Engineer: What is the target, and where does the binder sit?

Analyst: It is the bifunctional protein PaaZ from Planctomycetia, possibly just one domain. The site combines an exposed strand edge with neighbouring helices and loops. Every structure and binding effect here is predicted by computation, not measured in a laboratory.

Engineer: The target sequence is: MAESLHYDDLELGDVWESRGRTITETDVVNFGTLTGDTDPLHMDVEFAQTTPFRQRIAHGLLGLSLAAGLASECPRVKTDAFSQISEWSFLKPIYFGDTVRVITEVVDKRDSGRRRGQVTWRRRLVNQRNETVQEGLFDTVVSMSPIALMNRRRAA

The starting 64-residue minibinder is: SKDYGGFTLDIEVTPNPDGTYTEKLNITFKDAVPYDEPLILPFEYRDPDGNLKKAALILRFRRH

Predicted starting complex, target first:
Amino acid sequence: MAESLHYDDLELGDVWESRGRTITETDVVNFGTLTGDTDPLHMDVEFAQTTPFRQRIAHGLLGLSLAAGLASECPRVKTDAFSQISEWSFLKPIYFGDTVRVITEVVDKRDSGRRRGQVTWRRRLVNQRNETVQEGLFDTVVSMSPIALMNRRRAA
Amino acid sequence: SKDYGGFTLDIEVTPNPDGTYTEKLNITFKDAVPYDEPLILPFEYRDPDGNLKKAALILRFRRH
């Protein structure tokens, strides 16, 4: 039985690291087709060679999309809603063949009523060389456990 | 298209000393969106050379 964390299970400074995900040409081509972002930096081998990168790079937004997906498994959390991405910085390129993973830390918690709380997560997308290629904050709404709800009723 | 309760998107662009740029993205939803649906946010922006670019953010969270 998989066990998901509730708001009351999270503590400031808790940290998780996802599994790696290798970014392929297929990933980038599919992302470009789906989103309509067909900039030659991502799609044209000959053009990319003329840039400072000297090769095609993944879309920055593909990196952010992967960070969100990877982080949703690590940790598993009873998340009700998503409200904000803040200060998401695109720091270094992601090359085809790079392997990325996301490091997630709880940096803030705020009660948001009787049954939920808001959590701010710091997320860093890191490559196989342990370089941070993207980073920023996600805000989510997370459910409280039944036990925590009972304790809050007694304390009120 | 489907209404997600409205959102704002802001991209800050800072030039670096080496001629490259650092971009920061901020997205705020007026109302929090359900976690279990794929979210596609198409938008447009101008690059530092003034060219209009199209992009989309795709968020798909894994359910448990």

The first design is E23P+T28K+A32P. Binder Glu23 makes a backbone hydrogen bond with target Phe90, Thr28 grazes target Ser83 and Gln84, and Ala32 rests on Ser83. What happens?

Analyst: The prediction is essentially unchanged, so the starting design remains the current lead. Pro23 keeps a backbone bond and leans on Phe90, Lys28 meets Gln84, and Pro32 adds target Val141. Individual gains and losses may cancel.

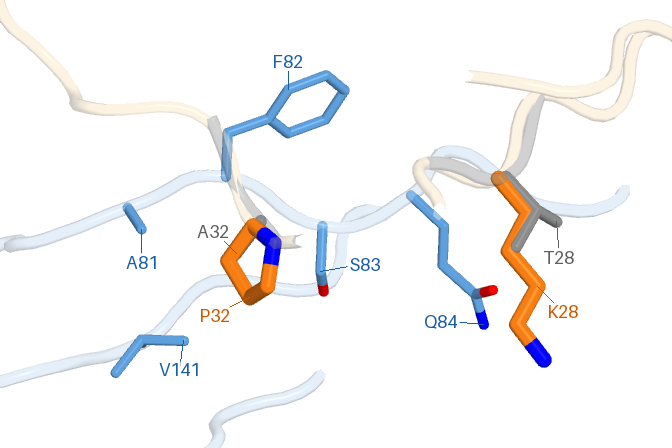
A32P and T28K near target Ser83, Gln84 and Val141, with old side chains gray, new ones orange and target residues blue. Only one of the repeated predictions is pictured each time, with dashes for its possible hydrogen bonds; the text goes by what most predictions agree on, which may be fewer bonds.

Engineer: What about T28K alone, replacing that lightly touching threonine?

Analyst: It comes out ahead in the prediction and becomes the current lead. Lys28 lies against target Gln84, probably because its longer chain reaches a surface that threonine only skims.

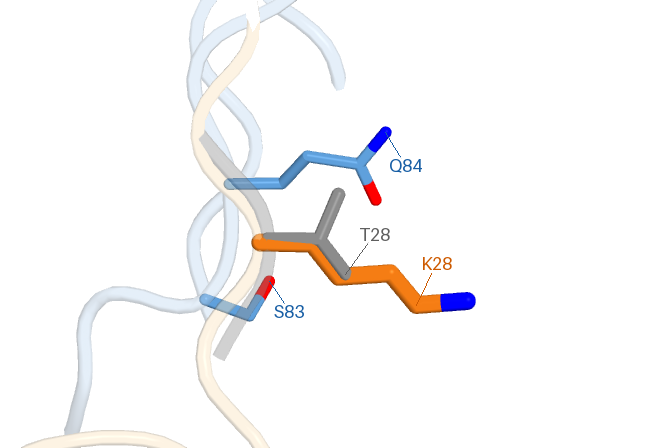
T28K beside target Ser83 and Gln84.

Engineer: Binder Asn26 hydrogen-bonds to the backbone of target Glu87. How does N26D fare?

Analyst: The modelled interface holds level, and Asn26 stays. Aspartate keeps that bond and touches target Ser86, so the similarly shaped acid seems tolerated without offering an advantage.

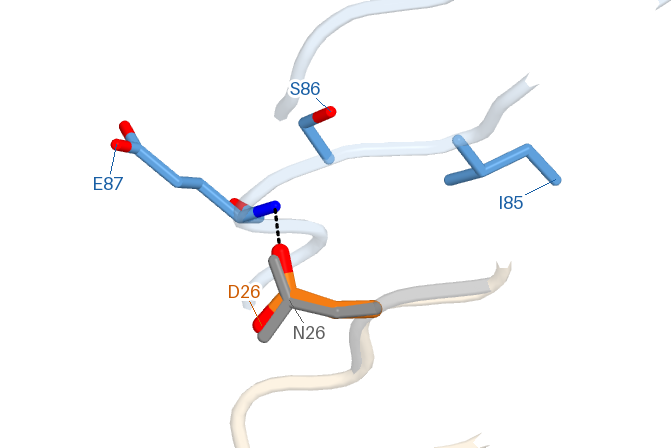
N26D with target Ile85, Ser86 and Glu87.

Engineer: And A32K, where the binder's alanine sits on target Ser83?

Analyst: Predicted binding is about the same, so it is not kept. Lys32 only brushes target Asp80, forming no salt bridge, and binder Val33 loses its backbone bond to target Phe82. Small new contacts elsewhere may compensate.

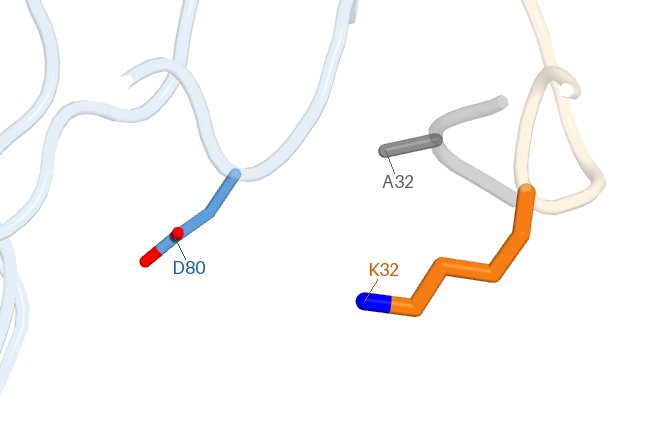
A32K near target Asp80, with the old binder laid onto the new pose.

Engineer: E23A shortens the binder glutamate whose backbone pairs with target Phe90. Does that matter?

Analyst: This design is predicted to bind worse and is dropped. The backbone bond survives, and binder Thr20 gains target Pro52 and Phe53, while binder Lys24 shifts from target Ser89 toward Glu87. These contacts don't explain the decline.

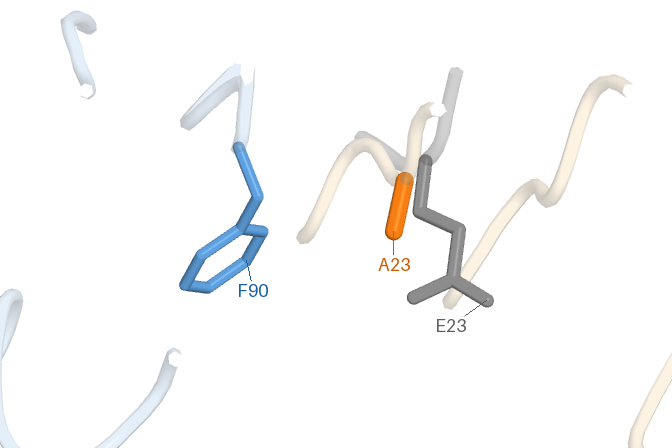
E23A next to target Phe90.

Engineer: Next is Y35P+P38T+A55K. Binder Tyr35 lies on target Thr79 and Ala81 and bonds to Asp80 through the backbone. Pro38 has no lasting contact, and Ala55 hardly reaches target Leu61.

Analyst: The modelled interface improves, and the current lead takes all three. Pro35 rests on Asp80, Thr38 stays free, and Lys55 lies along Leu61 with a salt bridge to target Asp37. Lysine's greasy stem and charged tip plausibly suit that pair, but no mutation can be credited separately.

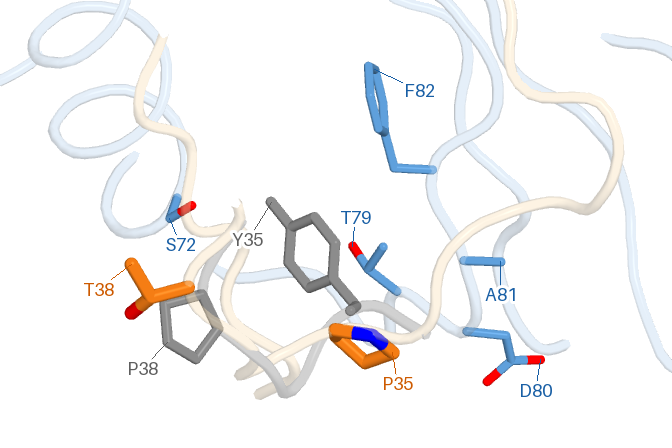
Y35P and P38T, with target Thr79, Asp80, Ala81 and Phe82.

Engineer: Binder Ile40 has no consistent contact with the target. What does I40L do?

Analyst: It makes no real difference to the prediction and is left out. Leucine just grazes target Leu34 and Thr35, probably too lightly to matter.

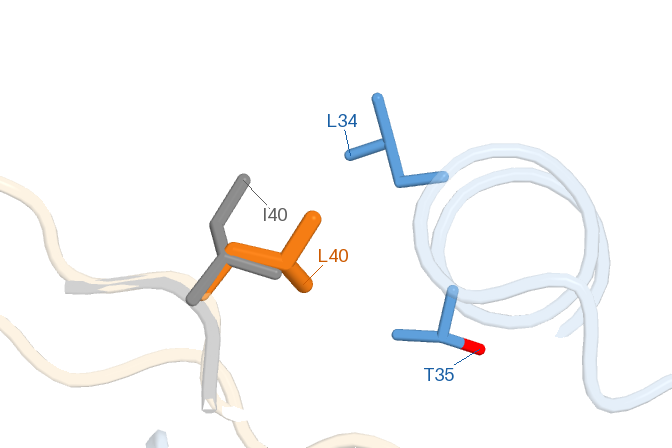
I40L near target Leu34 and Thr35.

Engineer: How about R60P? Binder Arg60 only skims target Ala68, Gly69 and Ser72.

Analyst: It falls behind in the prediction, so arginine stays. Proline is also only lightly engaged, but binder Arg62 loses its backbone bond to Ser72, and binder Arg63 lets go of target Lys78. Proline's restricted backbone may misdirect the binder's tail.

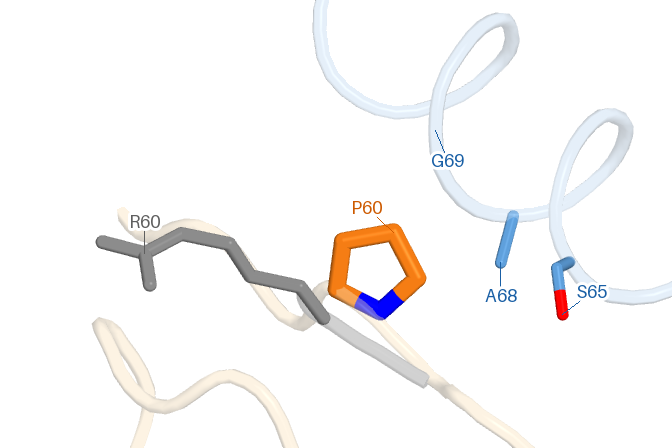
R60P beside target Ser65, Ala68 and Gly69.

Engineer: Consider K28E+P34K+H64L. Binder Lys28 touches target Gln84, and Pro34 brushes target Asp80. His64 hydrogen-bonds with target Ser4, Ser72, Glu73, Arg76, Val77 and Lys78.

Analyst: The modelled interface deteriorates, and none is kept. Glu28 still meets Gln84, Lys34 finds no stable partner, and Leu64 makes only a backbone bond to Arg76. Losing histidine's polar network is a likely cause, though the other mutations may contribute.

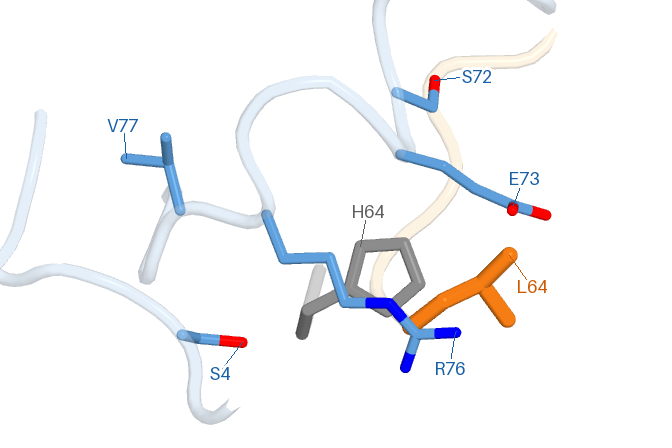
H64L among target Ser4, Ser72, Glu73, Arg76 and Val77.

Engineer: What of N26D+F29N+L57R? Binder Asn26 bonds to target Glu87, Phe29 lies on target Phe82 and pairs with Ser83's backbone, and Leu57 contacts target Leu61 and Leu64.

Analyst: It is predicted to bind far worse and is discarded. No reliable binding arrangement emerges. N26D was neutral alone, which points toward the other two mutations, each putting a polar group against a hydrophobic surface.

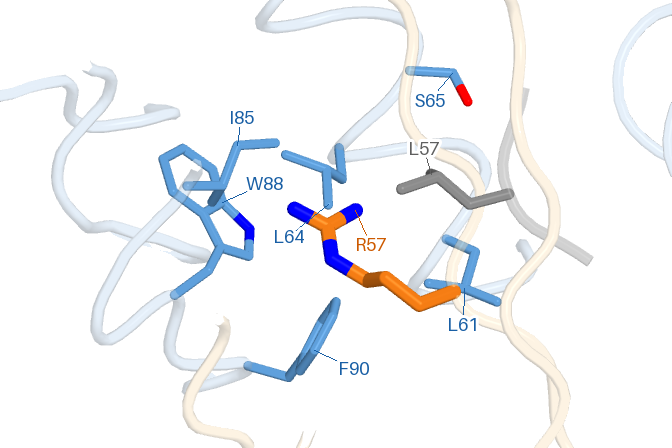
L57R near target Leu61, Leu64 and Ile85, with the variant laid onto the earlier design's pose.

Engineer: Binder Leu59 nestles against target Phe82 and Ile85. What happens with L59V?

Analyst: That design comes out behind in the prediction, so leucine remains. Valine touches target Ala68 instead, and is probably too short to reach the original partners.

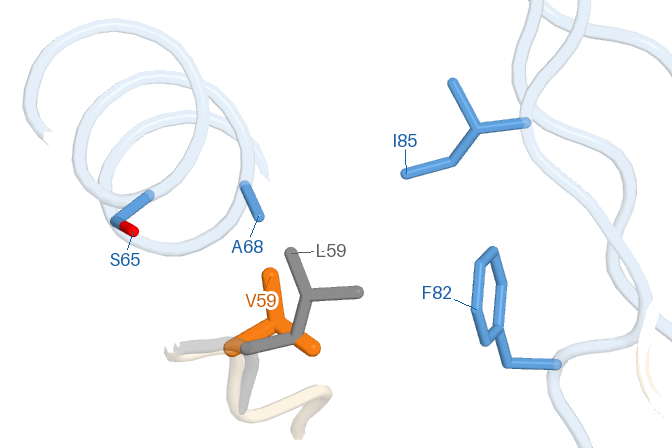
L59V with target Ser65, Ala68, Phe82 and Ile85.

Engineer: And E23Q, at the binder's backbone pairing with target Phe90?

Analyst: Predicted binding holds steady, and the current lead is unchanged. Glutamine keeps the bond and rests against Phe90. Removing the charge alone seems to matter little.

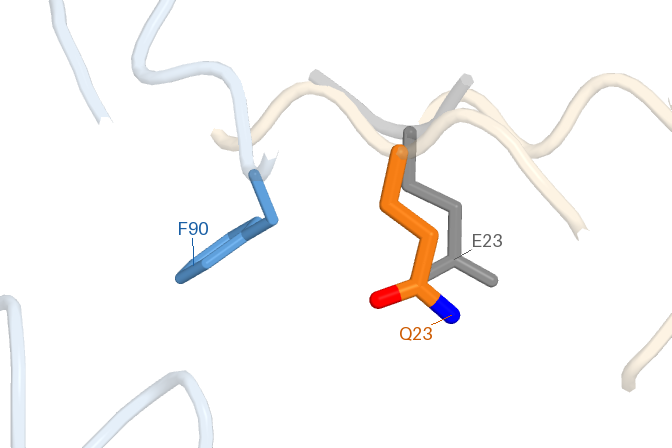
E23Q beside target Phe90.

Engineer: Now E23A returns, on a binder carrying Pro35, Thr38 and Lys55. Glu23 still pairs with target Phe90.

Analyst: This time the modelled interface improves, and Ala23 joins the current lead. Alanine keeps the bond and sits against Phe90, binder Thr20 touches target Pro52, and binder Lys55 settles onto target Asp37. The fit may be closer, but the earlier decline suggests that any benefit depends on the surrounding sequence.

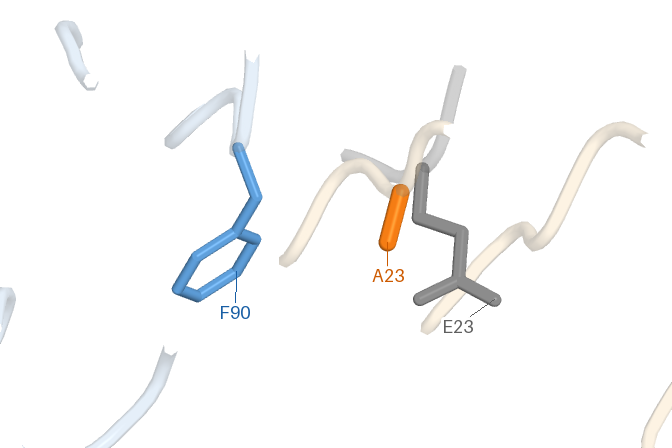
E23A with target Phe90.

Engineer: Binder Phe61 contacts target Ala68, Phe82 and Phe138. How does F61L compare?

Analyst: The two are roughly tied in the prediction, and phenylalanine stays. Leucine loses Ala68 but reaches both aromatic rings, so hydrophobic bulk may matter more here than aromaticity.

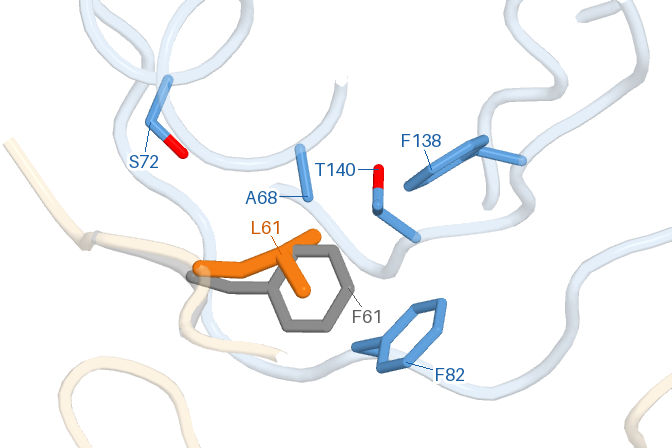
F61L among target Ala68, Phe82 and Phe138.

Engineer: Take P34R+A56V+L59R. Binder Pro34 skims target Asp80 and Ala81, Ala56 rests on target Thr35, and Leu59 on target Phe82 and Ile85.

Analyst: It comes out far behind in the prediction and is set aside. The model cannot place the binder with confidence. Burying arginine's charge at the hydrophobic position 59 is a plausible cause, although these mutations aren't separated.

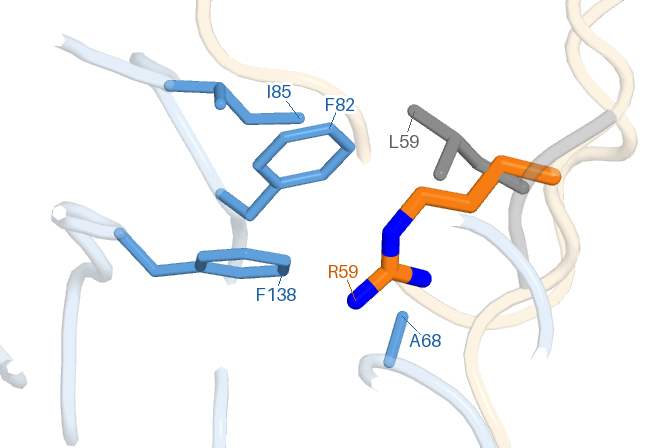
L59R near target Ala68, Phe82, Ile85 and Phe138.

Engineer: What does R60P do now that Ala23 is present? Binder Arg60 still just grazes target Ala68, Gly69 and Ser72.

Analyst: The modelled interface deteriorates sharply, and proline is not adopted. Binder Phe61 leaves Ala68, and binder Arg62 again loses its backbone bond to Ser72, consistent with a distorted loop.

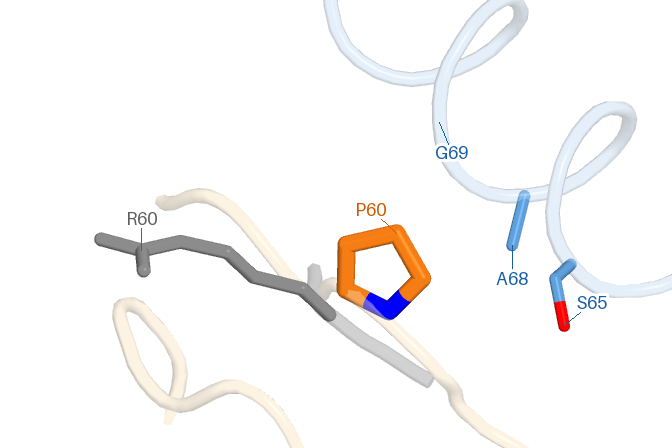
R60P near target Ser65, Ala68 and Gly69.

Engineer: Then there is N16K+A32P+R62K. Binder Asn16 has no regular target partner, and Ala32 touches target Ser83. Arg62 lies on target Ser72, bonds to it through the backbone and forms a salt bridge with target Glu73.

Analyst: This design is predicted to bind better and becomes the current lead. Lys16 stays free, while Pro32 and Lys62 preserve their predecessors' contacts, so the contacts don't account for the gain. Proline might stiffen its loop, but its effect isn't isolated.

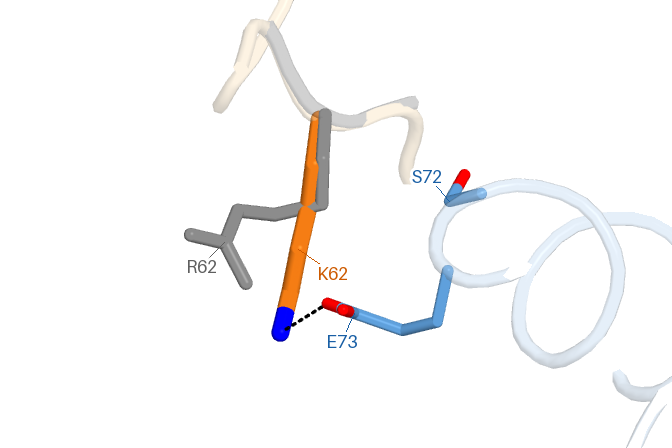
R62K with target Ser72 and Glu73.

Engineer: With Lys62 nearby, how does R60P fare? Binder Arg60 has the same faint contacts with target Ala68, Gly69 and Ser72.

Analyst: Predicted binding is worse, and Arg60 remains. Binder Phe61 loses target Ala68 and Phe138, and binder Phe29 loses target Phe82. Once more, proline seems to act by displacing other residues.

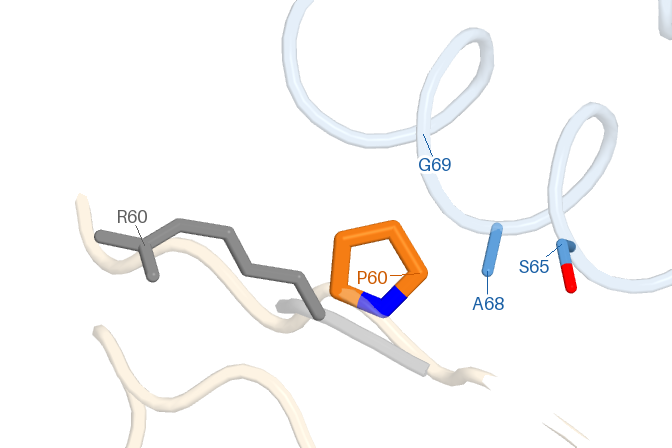
R60P alongside target Ser65, Ala68 and Gly69.

Engineer: Binder Phe43 leans on target Leu61. What about F43M?

Analyst: It is predicted to bind much worse and is not carried forward. Methionine still touches Leu61, and binder Arg63 gains target Thr79, so the contacts leave the drop unexplained. The rigid ring may support the binder's own fold.

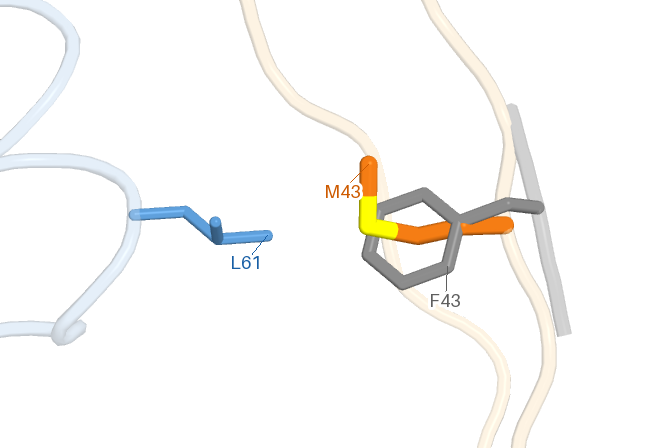
F43M beside target Leu61.

Engineer: Which design is best overall?

Analyst: The one carrying N16K+E23A+T28K+A32P+Y35P+P38T+A55K+R62K. It comes out far ahead of the start in the prediction, with a confidently modelled interface.

Its sequence is: SKDYGGFTLDIEVTPKPDGTYTAKLNIKFKDPVPPDETLILPFEYRDPDGNLKKKALILRFKRH

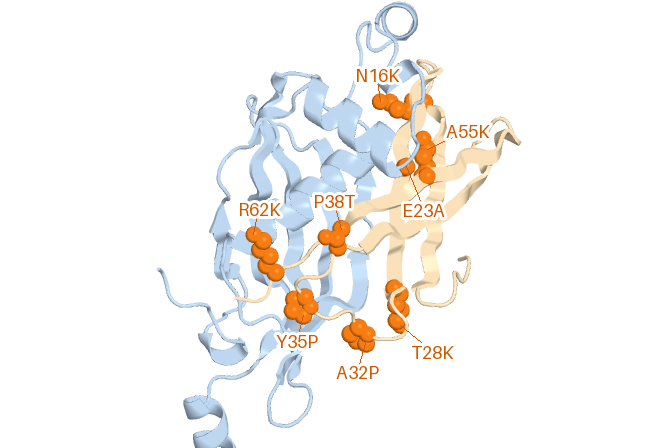
The final complex, with the target pale blue, the binder pale orange and side chains that differ from the start as orange spheres.

Engineer: So what does this target want from a binder?

Analyst: The predictions favor backbone pairing from binder positions 23 to 33 along the target's edge from Phe82 to Phe90. Beside it, they favor hydrophobic side chains: binder Phe29 and Phe61 on target Phe82, Leu59 on target Ile85, Phe43 and Leu57 on target Leu61, and Ile58 on target Phe31, Leu34 and Thr35.

Around the rim, the favored design places binder Lys28 on target Gln84, and Lys24, Lys55 and Lys62 opposite target Glu87, Asp37 and Glu73, respectively. Binder His64 supplies a hydrogen-bond network, and alanine at 23 helps only in some contexts. The predictions argue against proline at 60, valine at 59 and methionine at 43. Less certainly, since the evidence comes from combined mutations, they disfavor leucine at 64 and polar or charged side chains at 29, 57 and 59.